# Substitutions in a minibinder against a Pedobacter NlpE-like OB domain

The starting design was a 66-residue helical minibinder that found no reliable position on its target, an NlpE C-terminal OB domain-containing protein from Pedobacter.

Target: MNTYKKLFIAFFATIFLLYSCSDEKKVDEKSKPTIIKGLYSFGPEIKSFTDCIENKEYWVADSAKTLELAYNNLGFEKPYTPVYIEAECHFVKSDTSINADYDSTMVVTKLIKISKEIPEGPCSQ

Starting design: QNEARQIRRILIRLLRRAFRERRNPRLVREVLRMLRAYPGEFPEEEFDEEEQEMLREFFRMMREQA

Predicted starting complex, target first:
């Protein structure tokens, strides 16, 4: 095998290792999914979730737009009409530049259920 | 009733945000227009005197336009 072919193979192997290393990054293990149920309201200025048991409001971060799309598909004419949701999420301290009115932000990772009809319980009272 | 109460709470929070961040009078006007559709208690004590005078002026203007 020629010297330059050995050099070429080593170059590809090095690139491959770099890609493997970057795929293995640490952030995945910090996720601790929590399933929460409550009311979601969406509009041009506010994206809000209410925990009806604790009566606590959160800003909603939905980077995948899954919750926003599901809400819009319900077809409300008025903004902020509350809907019932069940979702996997985690909580972070709010970014004061975007949502200074909320101490905590709900980061949605998976939408489990969305419904126009609010079940009997803390959210229907 | 519960739906209307939830929407009203969000609109009042949005109004507080609009005053605090000095956004624009157009946003305040829009929120106040929406609040007319959701009657209920208004927490005047959460707004300072200048803000309360602005709110009274907006409500007066909206009544005259209706």
């Amino acid at each position: 095998m020629n010297t330059y072919k050995k050099l070429f193979i080593a170059f590809f192997a090095t690139i491959f290792l770099l890609y493997s290393c970057s795929d293995e990054k640490k952030v995945d293990e910090k996720s601790k999914p929590t399933i929460i149920k409550g009311l979601y309201s969406f509009g041009p200025e506010i994206k809000s979730f209410t925990d009806c048991i604790e009566n606590k409001e959160y800003w909603v971060a939905d980077s995948a737009k899954t919750l926003e799309l599901a809400y819009n598909n319900l077809g409300f004419e008025k903004p902020y009409t509350p809907v019932y949701i069940e979702a996997e999420c985690h909580f972070v301290k709010s970014d004061t530049s975007i949502n200074a009115d909320y101490d905590s932000t709900m980061v949605v990772t998976k939408l489990i259920k969305i419904s126009k009809e609010i079940p009997e319980g803390p959210c229907s009272q | 009733q519960n739906e209307a109460r939830q929407i009203r709470r969000i609109l009042i929070r949005l109004l507080r945000r609009a005053f605090r961040e000095r956004r624009n009078p157009r946003l305040v006007r829009e929120v106040l227009r929406m609040l007319r559709a959701y009657p209920g208690e208004f927490p005047e004590e959460e707004f300072d005197e200048e803000e309360q005078e602005m709110l009274r002026e907006f409500f007066r203007m909206m009544r005259e336009q209706a």

All structures were models, and effects on binding were predicted from the modelled interfaces rather than measured. Each design was compared with the reference, the best design up to that point. Substitutions always refer to the binder.

## The binder's helices and loops

Design 1 carried p.Arg9Pro + p.Glu21Asp + p.Tyr38Phe, the first in helix 1 and the others in loops, none with an assignable contact. Predicted binding was weaker, and placement remained uncertain. Proline may have disrupted the helix, though its effect was not isolated.

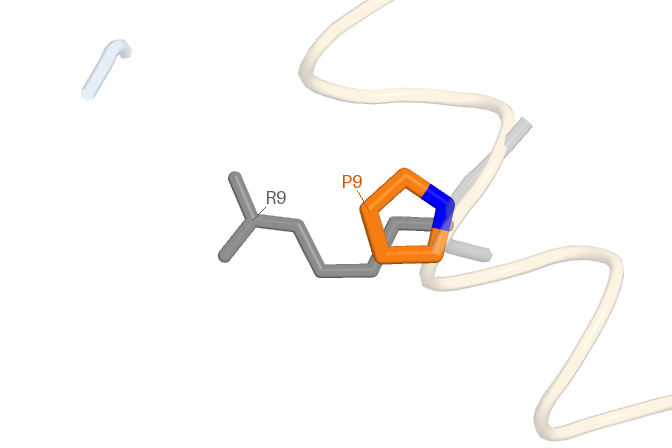
The p.Arg9Pro site, with the old binder overlaid on the new pose, old side chain gray and new orange; target residues, blue in close-ups, are too distant to appear. Throughout, dashed lines are the polar contacts of just the one model drawn; the text follows the consensus of the predictions, so the two can differ.

Design 2 made p.Met34Leu in helix 2, where methionine had no defined partner. Predicted affinity fell. With neither version reliably docked, contacts offered no explanation.

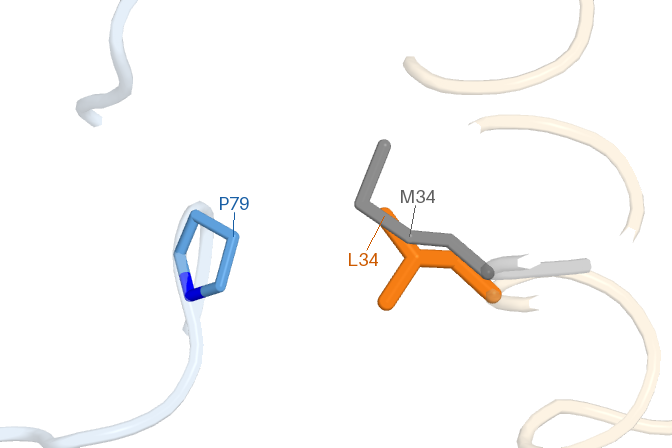
The p.Met34Leu site beside target Pro79.

Design 3 changed charged helix 1 residues of unknown contacts through p.Glu3Lys + p.Arg9Lys + p.Arg13Tyr. The set was predicted to destabilize the complex, and again no dependable pose emerged.

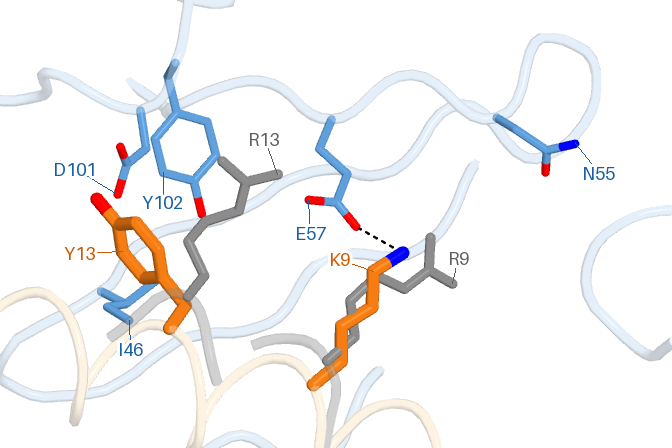
Substitutions p.Arg13Tyr and p.Arg9Lys, with target Ile46, Asn55, Glu57, Asp101 and Tyr102.

Design 4 combined p.Ile10Leu + p.Arg16Lys + p.Arg26Gln across helices 1 and 2, also without established contacts. A large predicted gain made it the reference. The binder now docked, with Leu10 against target Ile46 and Tyr80, Gln26 grazing target Glu45, and Lys16 lacking a steady partner. Leucine favors helices and may have fitted this hydrophobic patch better than isoleucine, but the substitutions were not separated.

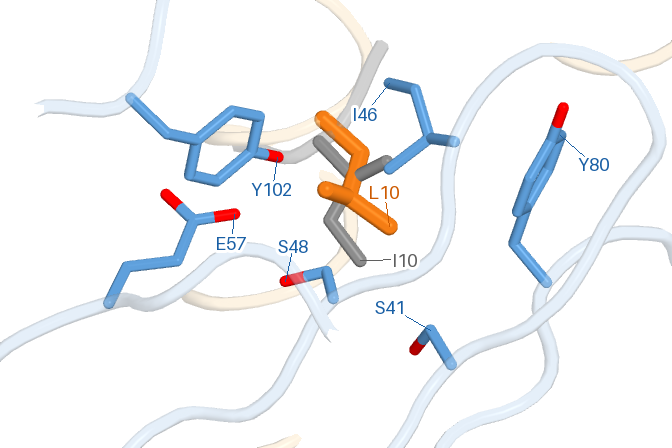
The p.Ile10Leu site among target Ser41, Ile46, Ser48, Glu57, Tyr80 and Tyr102.

## Polar contacts along the helices

Design 5 introduced p.Gln6Lys in helix 1. Gln6 had hydrogen-bonded to target Ser41, Thr50 and the Leu39 backbone, and leaned on target Pro82. Predicted binding was much weaker, with no reliable pose. Lysine cannot accept hydrogen bonds as glutamine can, which may have mattered in this sequence background.

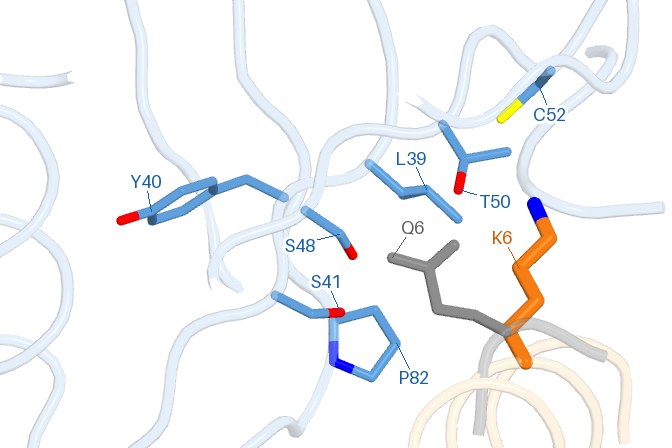
The p.Gln6Lys site with target Leu39, Ser41, Thr50 and Pro82.

Design 6 made p.Gln1Thr + p.Arg13Lys + p.Glu30Val. Gln1 had touched target Gln125, while Arg13 formed a salt bridge with target Glu57 and hydrogen bonds to Tyr102 and the Asp101 backbone. Glu30, in helix 2, lay against target Pro44 and Glu45 and hydrogen-bonded to Tyr80. Predicted affinity fell sharply, and docking became uncertain. Either lysine's more limited bonding geometry or valine's lack of a polar group could have been responsible.

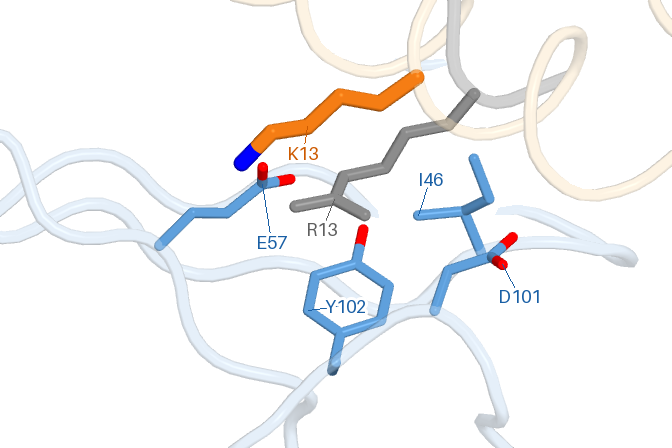
Substitution p.Arg13Lys overlaid on the earlier pose, near target Ile46, Glu57, Asp101 and Tyr102.

Design 7 placed p.Asn2Arg at the start of helix 1, where asparagine touched target Cys123 and hydrogen-bonded to the Pro122 backbone. Predicted binding was essentially unchanged, so the reference stayed. Arg2 reached target Leu39, Cys52 and Cys123, bonding to Asn55 and the Cys52 backbone. Binder Gln6 and Arg9 lost hydrogen bonds to target Ser41 and Thr50, respectively, perhaps cancelling the benefit.

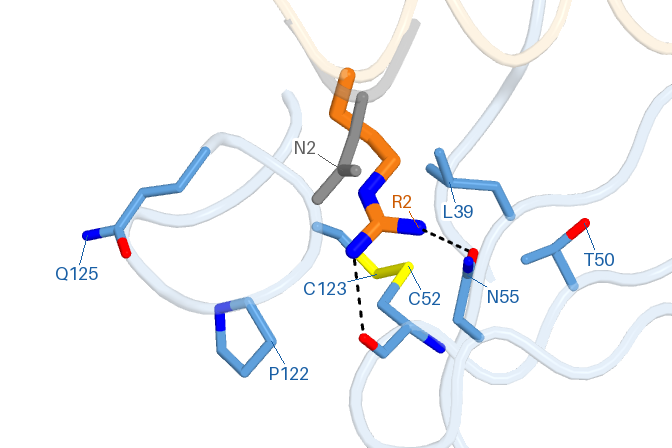
The p.Asn2Arg site with target Leu39, Cys52, Asn55, Pro122 and Cys123.

## The target loops around Pro79 and Ile46

Design 8 made p.Tyr38Glu in the loop after helix 2. Tyr38 had rested on target Lys78 and Pro79, hydrogen-bonding to Thr81 and the Pro79 backbone. The result was a large predicted loss and an unsettled pose. Glutamate probably could not replace the ring's packing or the hydroxyl's ability to donate a hydrogen bond.

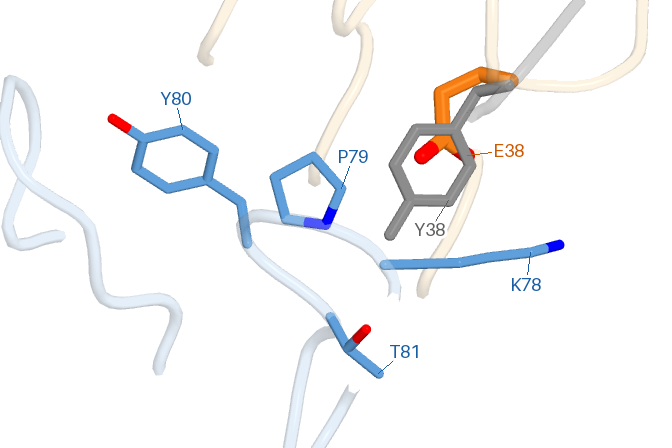
Substitution p.Tyr38Glu overlaid on the earlier pose, beside target Lys78, Pro79, Tyr80 and Thr81.

Design 9 shortened a helix 1 side chain with p.Leu14Val; the leucine had contacted target Glu45 and Ile46. This was predicted to destabilize the complex severely, leaving no trustworthy placement. Valine's shorter reach and poorer helix propensity were both plausible causes.

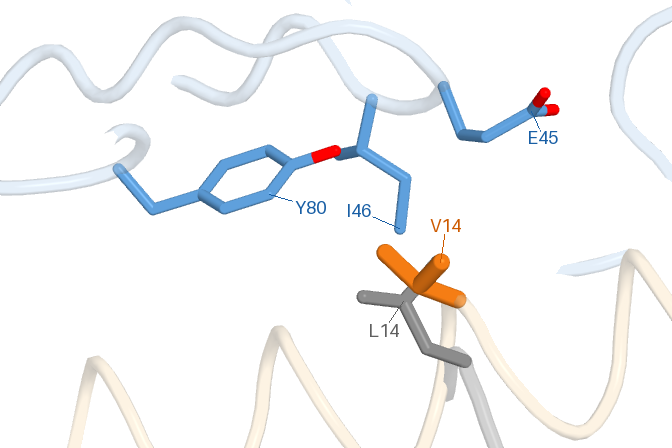
The p.Leu14Val site facing target Glu45, Ile46 and Tyr80.

## The N-terminus and the contacts around target Tyr80

Design 10 made p.Asn2Gln, replacing the asparagine that met target Pro122 and Cys123. Predicted binding was improved, and this became the reference. Gln2 lay against target Cys52 and Cys123 and hydrogen-bonded to the Cys52 backbone. Arginine had reached that backbone too, so glutamine's advantage may have been doing so without disturbing neighboring bonds.

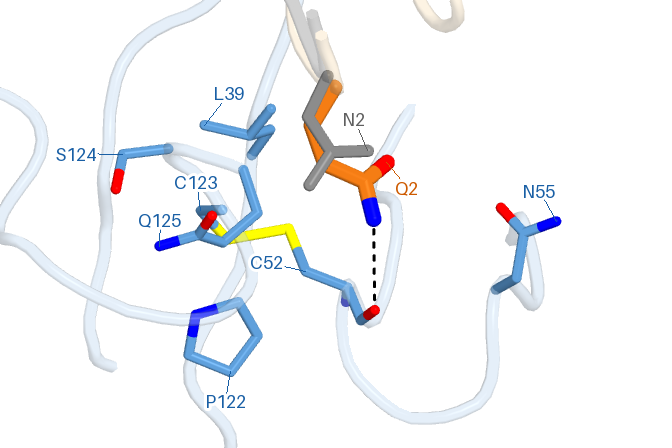
The p.Asn2Gln site with target Cys52, Pro122 and Cys123.

Design 11 combined p.Gln1Asn + p.Arg20Leu + p.Glu30Asp. Gln1 had touched target Gln125, Arg20 in helix 1 had paired with target Asp101, and Glu30 had contacted target Pro44, Glu45 and Tyr80. Predicted affinity dropped steeply, and the binder lost its defined position. Removing the Arg20 salt bridge may have contributed.

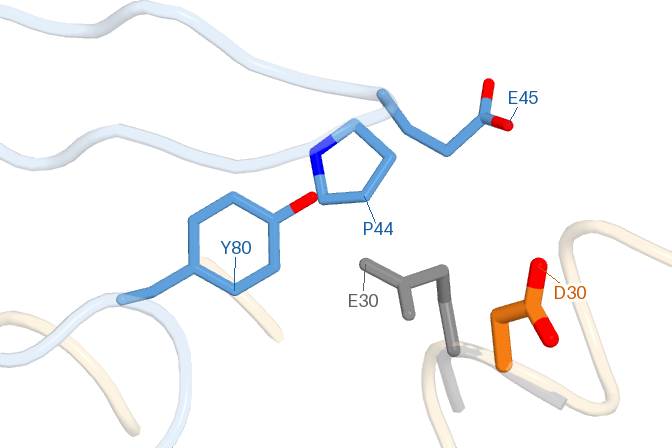
Substitution p.Glu30Asp overlaid on the earlier pose, with target Pro44, Glu45 and Tyr80.

Design 12 isolated p.Glu30Asp, shortening the acid that hydrogen-bonded to target Tyr80. Predicted binding was reduced, though less than in design 11, implicating that design's other substitutions. Asp30 kept the Tyr80 bond and added one to the target Glu45 backbone. Binder Ile7 lost target Tyr80, and binder Gln6 exchanged target Ser41 for Ser48, suggesting a shift that suited this background poorly.

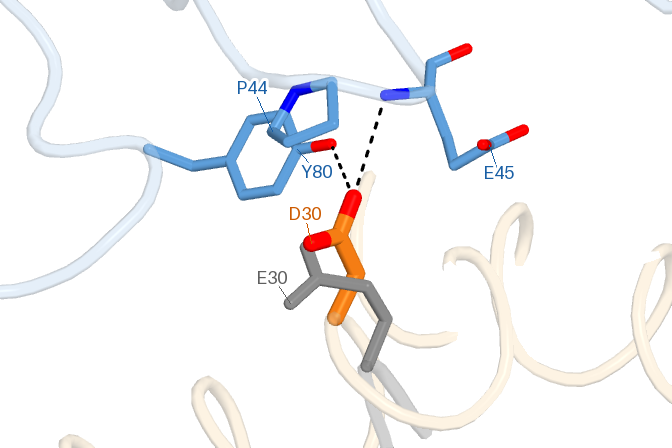
The p.Glu30Asp site near target Pro44, Glu45 and Tyr80, with the old binder overlaid on the new pose.

Design 13 made p.Ile7Leu in helix 1, where isoleucine sat against target Tyr80 and Pro82. Predicted affinity rose, and the substitution entered the reference. Leu7 retained only Pro82, but binder Gln6, Leu14 and Arg17 gained packing against target Leu39, Tyr80 and Ile46, respectively. Moving the side-chain branch away from the backbone probably let the helix seat better.

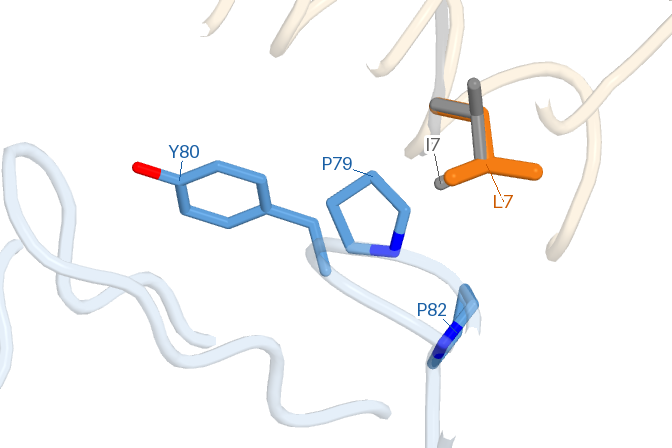
The p.Ile7Leu site beside target Pro79, Tyr80 and Pro82.

## Helix 2, the target strands and nearby loops

Design 14 altered helix 2 with p.Leu27Tyr + p.Arg33Tyr + p.Met34His. Leu27 had rested on target Glu45, Arg33 on Pro79, and Met34 on Pro79 and Tyr80. A large predicted loss followed. Tyr27 only brushed Glu45, while Tyr33 and His34 made no lasting contact. Rigid rings apparently followed these target loops less well than the aliphatic chains had.

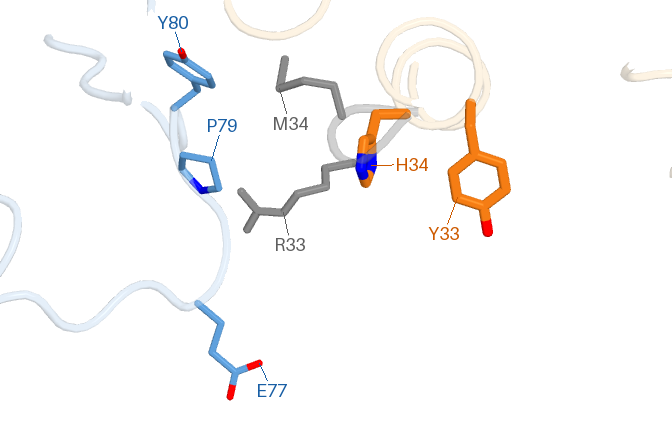
Substitutions p.Met34His and p.Arg33Tyr, with target Glu77, Pro79 and Tyr80.

Design 15 brought together p.Glu3Ala + p.Gln6Lys + p.Glu30Asp. Glu3, in helix 1, had touched target Pro82 and Ile118, and Gln6 had bonded to target Leu39, Ser41 and Thr50. Glu30 had bonded to target Tyr80 while lying near the like-charged Glu45. The combination was predicted to stabilize the complex and became the reference.

Ala3 kept the Pro82 contact. Lys6 stretched along target Leu39, Tyr40, Ser41 and Pro82, hydrogen-bonded to Ser48 and Thr50, and formed a salt bridge with Glu57. Binder Arg13 switched its salt bridge from target Glu57 to Asp101. Asp30 retained Tyr80 without the close approach to Glu45, which now hydrogen-bonded to binder Asn24. Better charge pairing was a plausible explanation. Both p.Gln6Lys and p.Glu30Asp had been predicted losses alone, so their value apparently depended on each other, on Ala3, or on the Gln2 and Leu7 acquired since.

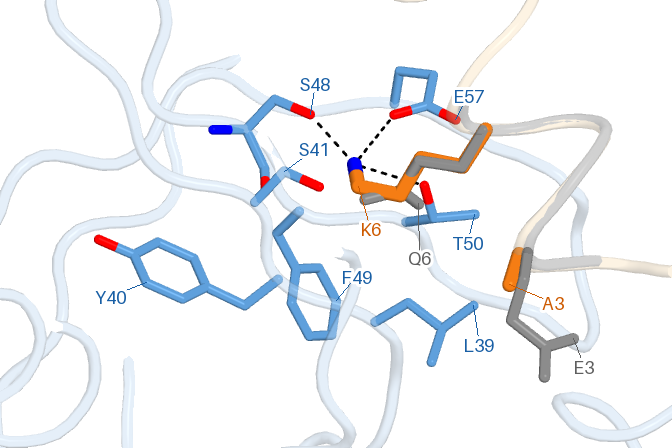
Substitutions p.Gln6Lys and p.Glu3Ala, with target Leu39, Tyr40, Ser41, Ser48, Thr50 and Glu57.

Design 16 carried p.Leu10Val + p.Tyr38Met + p.Glu64Ala. Leu10 had packed against target Ile46 and Tyr80, Tyr38 had engaged target Lys78, Pro79 and Thr81, and Glu64 in helix 3 had no steady partner. Predicted binding was far weaker. Val10 kept its partners, but Met38 disengaged, and binder Lys6, Arg9 and Arg13 lost their salt bridges. Together with design 8, this suggested a need for tyrosine at position 38, although valine may have shared the blame.

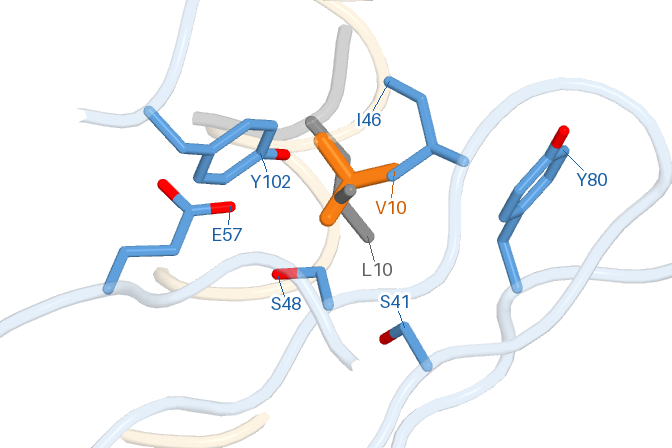
The p.Leu10Val site with target Ile46, Glu57, Tyr80 and Tyr102.

Design 17 made p.Lys6Tyr + p.Arg9Asn + p.Asn24His. Lys6 and Arg9 had formed salt bridges with target Glu57, Arg9 had also bonded to target Asn55, and loop residue Asn24 to target Glu45. Predicted affinity fell markedly. Tyr6 packed broadly across the target strands and Asn9 hydrogen-bonded to Glu57, while His24 lost contact. The added packing probably could not compensate for removing the positive charges around Glu57.

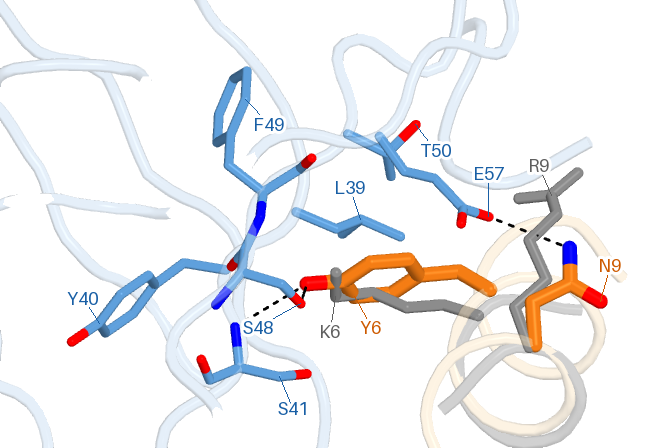
Substitutions p.Lys6Tyr and p.Arg9Asn, with target Leu39, Ser41, Ser48, Phe49, Thr50 and Glu57.

## The interface as a whole

Design 15 was the best overall, with a confidently modelled interface and far stronger predicted binding than the start. It carried p.Asn2Gln + p.Glu3Ala + p.Gln6Lys + p.Ile7Leu + p.Ile10Leu + p.Arg16Lys + p.Arg26Gln + p.Glu30Asp.

Final design: QQAARKLRRLLIRLLKRAFRERRNPQLVRDVLRMLRAYPGEFPEEEFDEEEQEMLREFFRMMREQA

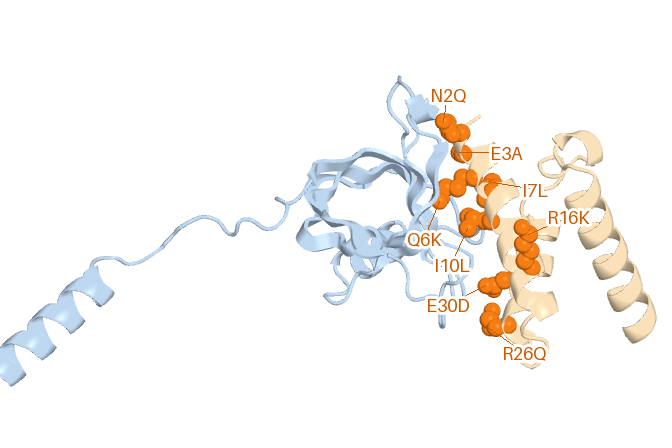
The final complex, with the target pale blue, the binder pale orange and side chains differing from the start as orange spheres.

The predictions favored leucines at binder positions 7, 10 and 14, covering target Pro82, Ile46 and Tyr80. Around them, they favored positive side chains: Lys6 and Arg9 facing target Glu57, and Arg13 and Arg17 facing target Asp101. At the edges, they favored Gln2 reaching the target Cys52 backbone and Tyr38 holding target Lys78, Pro79 and Thr81. Helix 2 fared best with an acid at position 30 bonding to target Tyr80, and flexible chains at 33 and 34.

The predictions argued against isoleucine or valine at the leucine positions, replacing Tyr38, neutralizing the charges facing target Glu57, and adding rings along helix 2, though much of this evidence came from combined substitutions. They favored Lys6 and Asp30 only in the company of the other retained changes.